# Reshaping a nanobody against flavodoxin

The target is a bacterial flavodoxin: MKNIAIFYASSTGNTKAIAEQLSKNLDGIKEYNIKLTGCEYMRDYENLILGISTWEDGKMQEDWEKSWEEFSRIDFKNKKVAIFGLGNQKKYKNNFLDAMGKLYKQLIKANAQVIGFTSTIGYEFEKSEAVIENSFVGLALDLENKEDNLKKIEEWTTILKREFK

The starting binder is a 116-residue nanobody: EVQLVESGGGLVQAGGSLRLSCAASGSISRFQLMGWYRQAPGKQRVVVASITGVGTKQYSNSVKGRFTISRDNAKNTVYLQMNSLKPEDTAVYYCWLITYNPKYYWGQGTQVTVSS

Modelled complex:
Amino acid sequence: MKNIAIFYASSTGNTKAIAEQLSKNLDGIKEYNIKLTGCEYMRDYENLILGISTWEDGKMQEDWEKSWEEFSRIDFKNKKVAIFGLGNQKKYKNNFLDAMGKLYKQLIKANAQVIGFTSTIGYEFEKSEAVIENSFVGLALDLENKEDNLKKIEEWTTILKREFK
Amino acid sequence: EVQLVESGGGLVQAGGSLRLSCAASGSISRFQLMGWYRQAPGKQRVVVASITGVGTKQYSNSVKGRFTISRDNAKNTVYLQMNSLKPEDTAVYYCWLITYNPKYYWGQGTQVTVSS
């Protein structure tokens, strides 16, 4: 398997559980909780998965916010990056996954090759900063649909195994 | 630069079929995601079908079972087979894709009109 790692932050454990499932599906790749390690280890990997939850009216998860300046100093040139976001499309329908959108914008500014765009089909949100034109910039997961999330994770990792070469 | 050209639209009676084609001009090696959306007058666009680079297909509930998305990589063409058409399928249909840059491209659209 390629030089791949997952970087995430989690307040309630839901994002951590997703990272664990992704790691399992990708043959046990390394997981980093940025609250504990910061962002420095991101420089060591050619292929990265970044995970972030959106809180309230589009607020970024707090550990990501605390690490944002460190993250913003990383140059992602020649790196492939896939993003997953966790939110609640029913409760926060005008801000669904806005934090994933913010990650995407910084990654593009930092020269990353962002992969893993997914379809908006089957979602009922009204507005999202993680949507560009007709697609999500990453894997869009809904806190209140855990069984559907597992299916989406499986399909997404099949794509990532092919594209992380 | 990629250009997308849709074709195959037209007027059809309810219950009929149409096949839309979306040809990509220019050289692109791979797409990460592609699909079709439609927009009826005065309404917001709706993504109706998508296909991933590995061939996974998704359909909106309004078209599932009636529409089939497919692609021919040798021709750089995406198709939308539309069966059992209904008046509510009347819209301009646009194809779109995202490359691995990433970069987003879309076509000019093709009109589909379904009469009762």

The site combines target loops, chiefly A112 to I121 and I132 to S135, with helical surface that includes I108 and a stretch from E155 to E163. The nanobody begins with all three CDRs against it, while its framework residues Y37, R45 and V47 meet target N134. Numbering runs sequentially along each chain, without an antibody scheme.

All structures and outcomes here come from computer models, and none is measured. Each step makes replacements in the nanobody and is compared with the baseline, the best design up to that point.

## 1. L33→I + G53→N

Q: What does L33→I in CDR1 do alongside G53→N in CDR2?

A: Predicted affinity falls. Isoleucine keeps the leucine's contact with target T118 but trades F117 for S119. Asparagine gains a hydrogen bond to target E163, while the glycine's backbone bond to R162 disappears. Binder Y100 also loses its backbone bond to target Q113. Either replacement could be responsible.

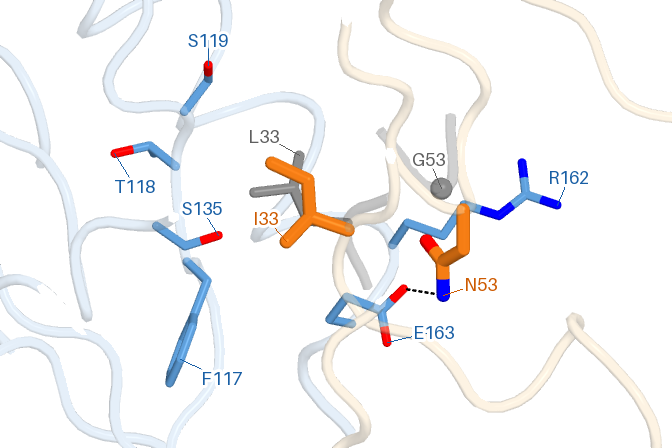
L33→I + G53→N near target F117, T118, R162 and E163, with old side chains gray, new ones orange and target residues blue. The close-ups each come from a single predicted structure, whose polar contacts are dashed; the text follows the consensus of the predictions, so the two can differ.

## 2. S50→R + Y104→Q

Q: How does the design take S50→R in CDR2 with Y104→Q in CDR3?

A: The predicted loss is large, and the model cannot place the nanobody reliably. In the baseline, S50 hydrogen-bonds to target S119, and the binder's Y104 lies against target E133 and N134. Crowding by arginine or removal of the ring might matter, but there are no trustworthy new contacts to check.

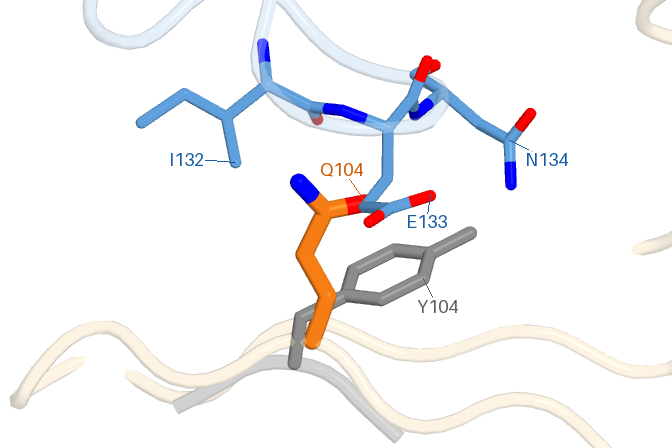
Y104→Q, overlaid on the earlier design's pose, beside target I132, E133 and N134.

## 3. G53→S

Q: What happens with G53→S alone?

A: Predicted affinity rises, and this becomes the baseline. Serine keeps the backbone hydrogen bond to target R162 and adds a bond to E163, while binder Q58 comes to rest on target I121. A small hydroxyl side chain seems able to reach the acid without displacing the loop.

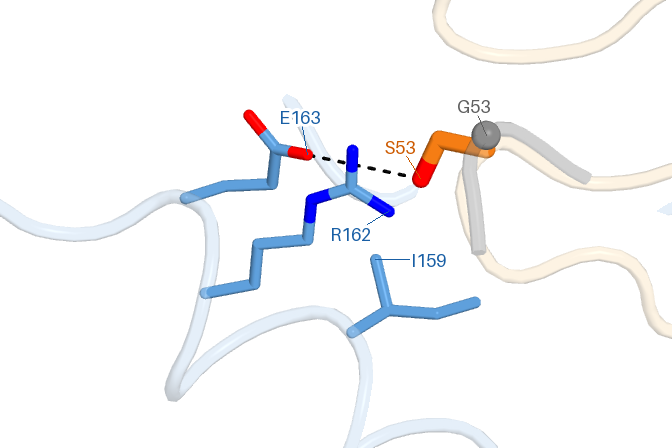
G53→S beside target I159, R162 and E163.

## 4. Y59→R + Y100→H

Q: Does Y59→R in CDR2, paired with Y100→H in CDR3, move the prediction?

A: Predicted affinity holds steady, so the baseline stays. Position 59 only grazes target I121 with either side chain. Histidine preserves the tyrosine's hydrogen bonds to target Q113 and E163 but gives up contact with I115, suggesting that this contact is dispensable.

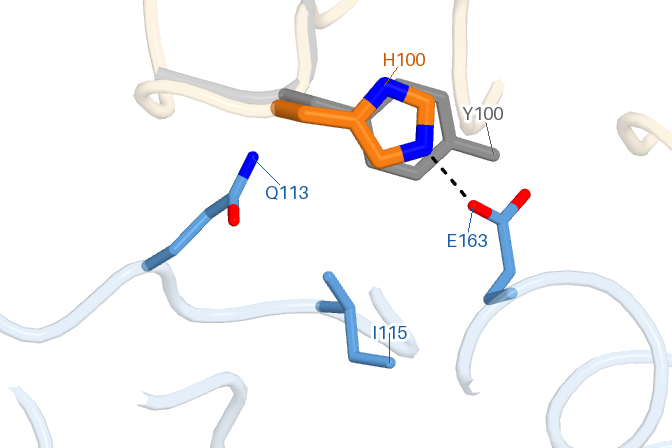
Y100→H among target Q113, I115 and E163.

## 5. R30→I + T56→N

Q: What follows from R30→I in CDR1 plus T56→N in CDR2?

A: The result is a predicted loss. R30 forms a salt bridge with target E163, though it also sits near the positive K80, whereas isoleucine finds no lasting partner. Position 56 skims target E155 before and after. The missing salt bridge is the likelier cause, although it is not tested separately.

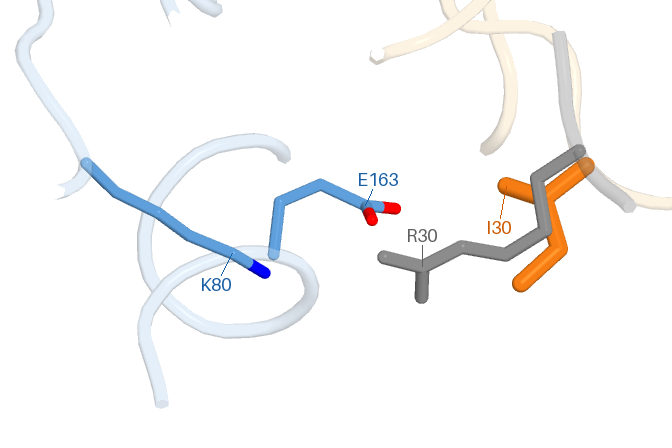
R30→I with target K80 and E163.

## 6. S53→F

Q: How does an aromatic ring fare in S53→F?

A: Predicted affinity falls. The serine's hydrogen bonds to target R162 and E163 vanish, and the ring makes only glancing contact with E163. In CDR3, Y100 loses its bond to target Q113 and P102 leaves I108. A bulky nonpolar group appears poorly suited to this charged spot.

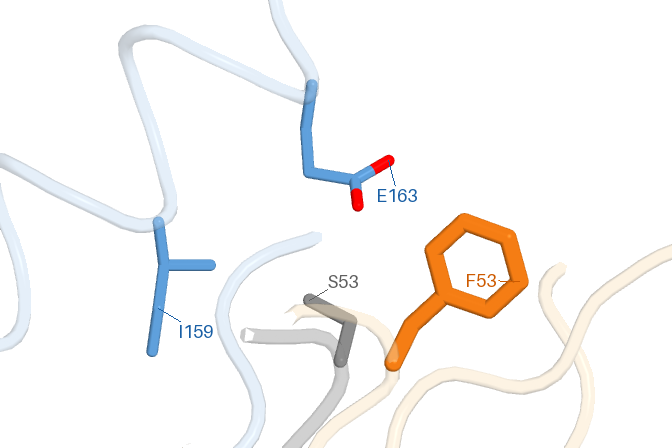
S53→F near target I159 and E163.

## 7. Y59→F + I98→V

Q: What comes of trimming side chains with Y59→F plus I98→V in CDR3?

A: Predicted affinity is about the same, and neither is kept. Position 59 remains marginal, and valine meets target F117 as isoleucine does. The binder's Y104 gains contact with target F117 and I132 but loses its hydrogen bond to N134, and CDR3's links to Q113 and I108 lapse. These shifts may cancel out.

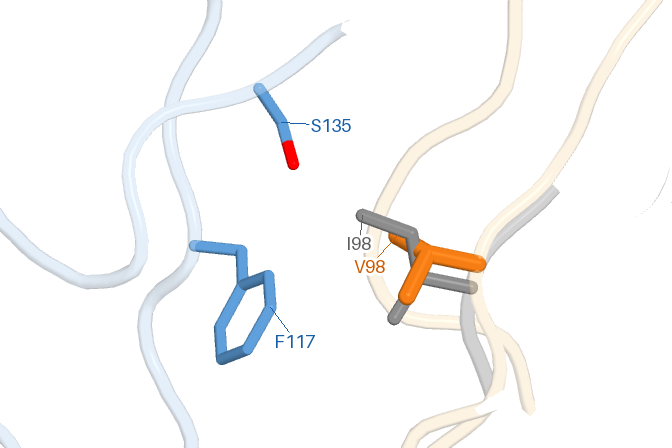
I98→V beside target F117 and S135.

## 8. I98→V + Y100→L

Q: And if I98→V is paired with Y100→L?

A: This brings a predicted gain, and both enter the baseline. Leucine drops the tyrosine's contacts with target I115 and E163 but keeps the backbone bond to Q113. Valine stays on target F117, and the binder's Y104 again turns toward F117 and I132, leaving N134. Compared with step 7, retaining the Q113 bond may be what lets this rearrangement pay off.

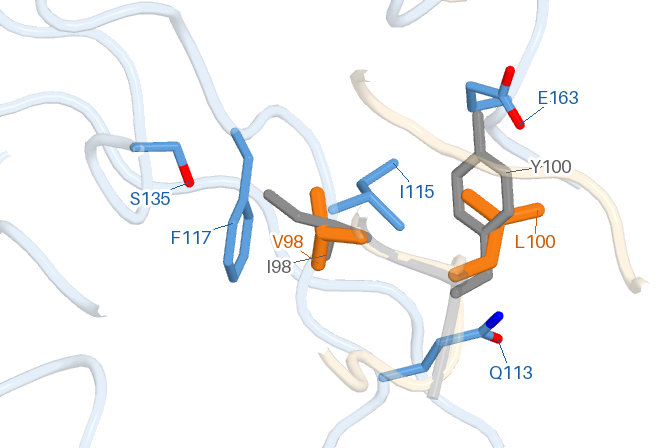
Y100→L + I98→V with target Q113, I115, F117 and E163.

## 9. T56→L + Y104→L

Q: What do the leucines of T56→L + Y104→L do?

A: Predicted affinity hardly moves, and the baseline stands. L56 makes fuller contact with target E155 than threonine does. L104 still touches target I132 and E133, but lacks the tyrosine's contact with F117 and its hydrogen bonds to I132 and S135. Binder L33 and P102 pick up target F117 and V114, respectively, perhaps compensating.

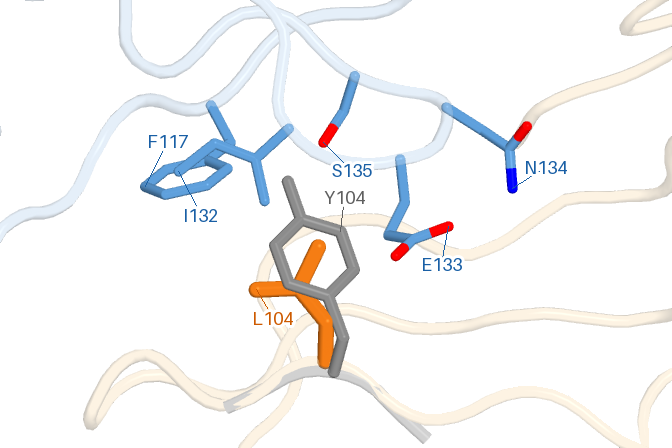
Y104→L among target F117, I132, E133 and S135.

## 10. Q32→L + V54→H

Q: What is the effect of Q32→L in CDR1 with V54→H in CDR2?

A: Predicted affinity falls sharply. The glutamine hydrogen-bonds to the target backbone at V114, G116 and F117, which leucine's hydrocarbon side chain cannot do, leaving only nonpolar contact with F117. Histidine keeps the valine's contacts with target I159 and R162 and adds T158. That points to Q32, without isolating it.

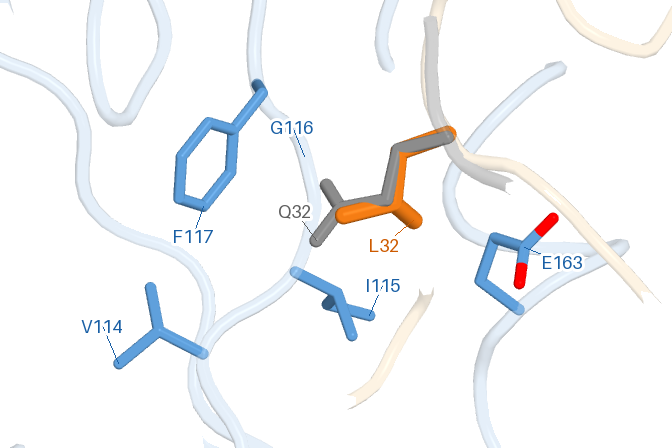
Q32→L against target V114, I115, G116 and F117.

## 11. S50→Y + L100→P

Q: Where does S50→Y + L100→P take the design?

A: It leads to a large predicted loss. Tyrosine replaces the serine's hydrogen bond to target S119 with contact along S119 and I121 and a bond to the N134 backbone. Meanwhile, framework R45 and V47 lose their hold on target E133 and N134, possibly pushed away by the ring. Proline, which has no backbone NH, loses the bond to target Q113, so both replacements are suspects.

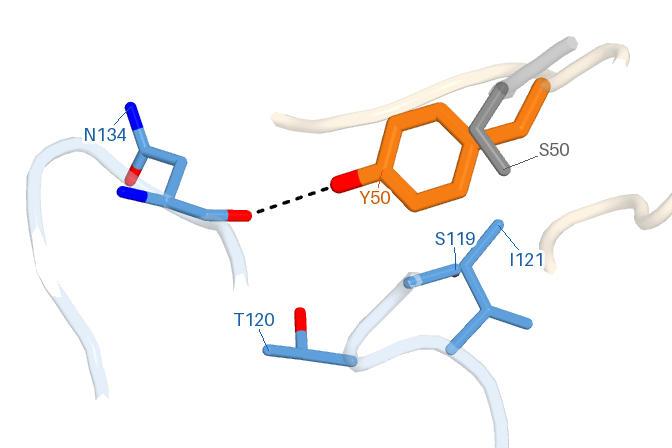
S50→Y beside target S119, I121 and N134.

## 12. V54→I + Y104→F

Q: How does V54→I + Y104→F compare with the baseline?

A: Predicted affinity rises, and both are carried forward. Isoleucine adds target T158 to the valine's contacts with I159 and R162, and binder T56 now hydrogen-bonds to target E155, although S53 loses its bond to E163. Phenylalanine stays against target F117, I132 and E133 without the tyrosine's hydrogen bonds. Closer nonpolar fit is a plausible reason, but the credit cannot be divided.

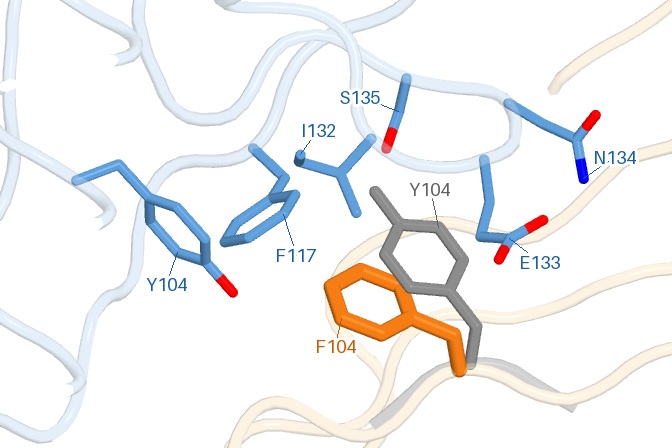
Binder Y104→F among target F117, I132, E133 and S135.

## 13. T56→R

Q: What does the positive charge of T56→R do opposite target E155?

A: There is no real change in predicted affinity, so threonine stays. Arginine swaps the hydrogen bond to E155 for a salt bridge, while binder Q58 loses a bond to target S119. The cost of immobilizing a long, well-hydrated side chain may offset the attraction.

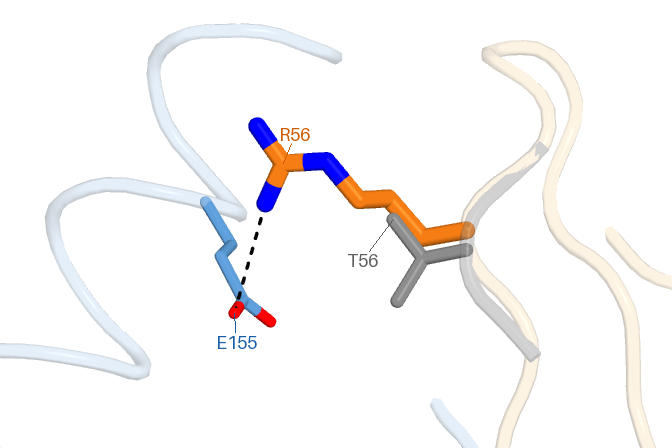
T56→R opposite target E155.

## 14. L33→P

Q: How does CDR1 respond to L33→P?

A: Predicted affinity falls steeply. The contacts do not explain this, since proline keeps the leucine's contact with target T118 and adds F117. Its rigid ring may strain the backbone next to binder Q32.

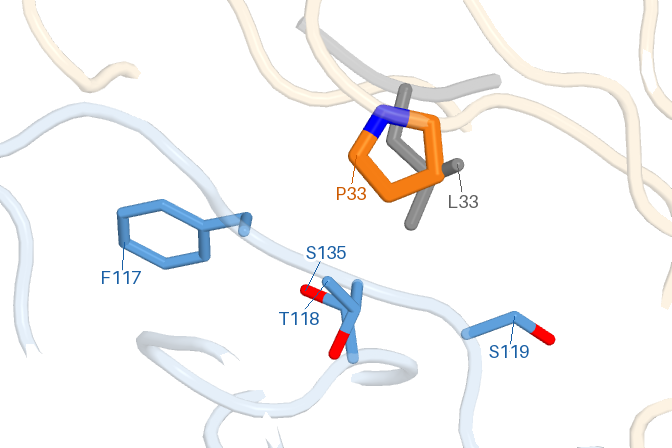
L33→P near target F117, T118 and S119.

## 15. Y59→V + F104→W

Q: What results from Y59→V together with F104→W?

A: The pair gives a predicted loss. Position 59 still only brushes target I121, and tryptophan meets the same target residues as phenylalanine: F117, I132 and E133. However, binder P102 loses the target's Y104 and I108, and binder Q58 loses its bond to target S119. The larger ring may be shifting CDR3.

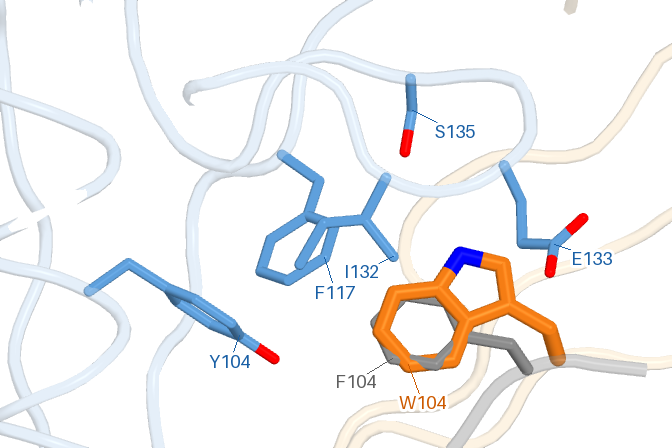
Binder F104→W with the target's Y104, F117, I132 and E133.

## 16. L33→T + L100→H

Q: What about the more polar pair L33→T + L100→H?

A: A large predicted loss follows. Threonine gives up the leucine's contact with target T118 and only skims F117 and S135, while binder W96 loses target S135. Histidine keeps the backbone bond to target Q113 and adds a bond to E163. Histidine is tolerated in step 4, so position 33 looks the likelier culprit, though the baseline has since changed.

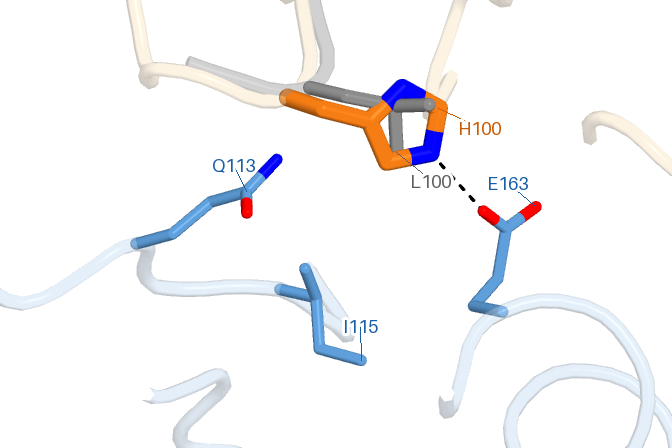
L100→H near target Q113, I115 and E163.

## 17. S50→M + Y59→E

Q: How does CDR2 handle S50→M + Y59→E?

A: Predicted affinity falls. Methionine lies along target S119 and I121 but cannot match the serine's hydrogen bond, and E59 stays peripheral. Binder R45, V47 and W96 lose contacts with target N134, despite new bonds from binder Y37 and W96 to that loop's backbone. As in step 11, a larger residue at 50 seems to disturb the framework's fit.

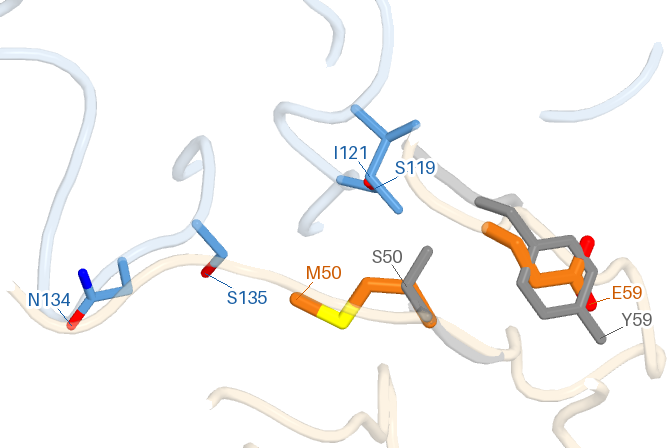
S50→M + Y59→E with target S119, I121 and N134.

## 18. W96→F + F104→W

Q: What happens when CDR3's rings trade places in W96→F + F104→W?

A: The predicted loss is large. F96 keeps the tryptophan's contact with target N134 but loses S135. W104 adds hydrogen bonds to target I132 and S135, yet binder P102 again loses target I108. The drop exceeds that of step 15, suggesting that shrinking position 96 carries its own cost.

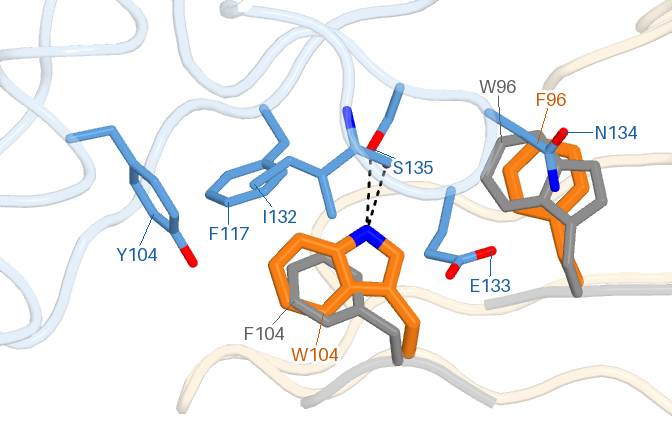
Binder W96→F + F104→W with target F117, I132, N134 and S135.

## The resulting design

The best design is the baseline from step 12, with G53→S + V54→I + I98→V + Y100→L + Y104→F: EVQLVESGGGLVQAGGSLRLSCAASGSISRFQLMGWYRQAPGKQRVVVASITSIGTKQYSNSVKGRFTISRDNAKNTVYLQMNSLKPEDTAVYYCWLVTLNPKFYWGQGTQVTVSS

Its predicted affinity is far above that of the start, and its interface is modelled with confidence.

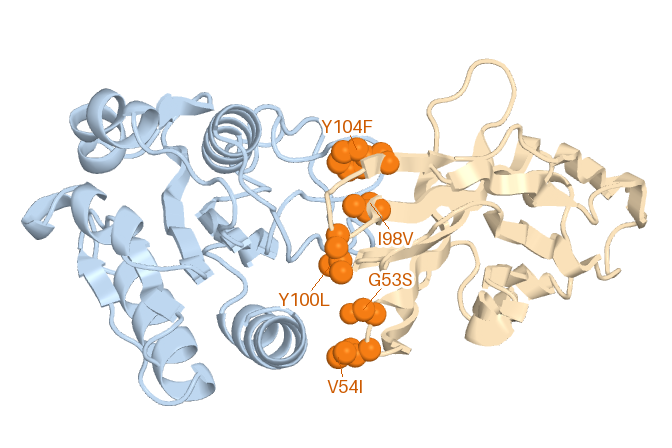
The final complex, with the target pale blue, the binder pale orange and the side chains that differ from the start as orange spheres.

## What this target wants

The predictions favor nonpolar side chains around target F117: valine at binder position 98, proline at 102 and phenylalanine at 104, with leucine at 33 against neighboring T118. They also favor isoleucine at 54 on the target's T158, I159 and R162, and leucine at 100 with its backbone bond to Q113 intact. Most of these preferences rest on paired replacements.

The favored polar anchors are binder Q32 on the target's V114 to F117 backbone, a small serine at 50 facing S119, and framework R45 on E133 and N134, with W96 alongside. Position 53 does best with a small serine, and R30 seems worth keeping. Positions 56 and 59 appear more forgiving.

The models argue against bulk at binder positions 50 and 53, tryptophan at 104, a smaller ring at 96 and a nonpolar residue at 32. Proline at 33 is strongly disfavored, and isoleucine or threonine there, like proline at 100, appears only in predicted losses. An added hydrogen bond or salt bridge brings no dependable predicted gain, especially when neighboring contacts give way.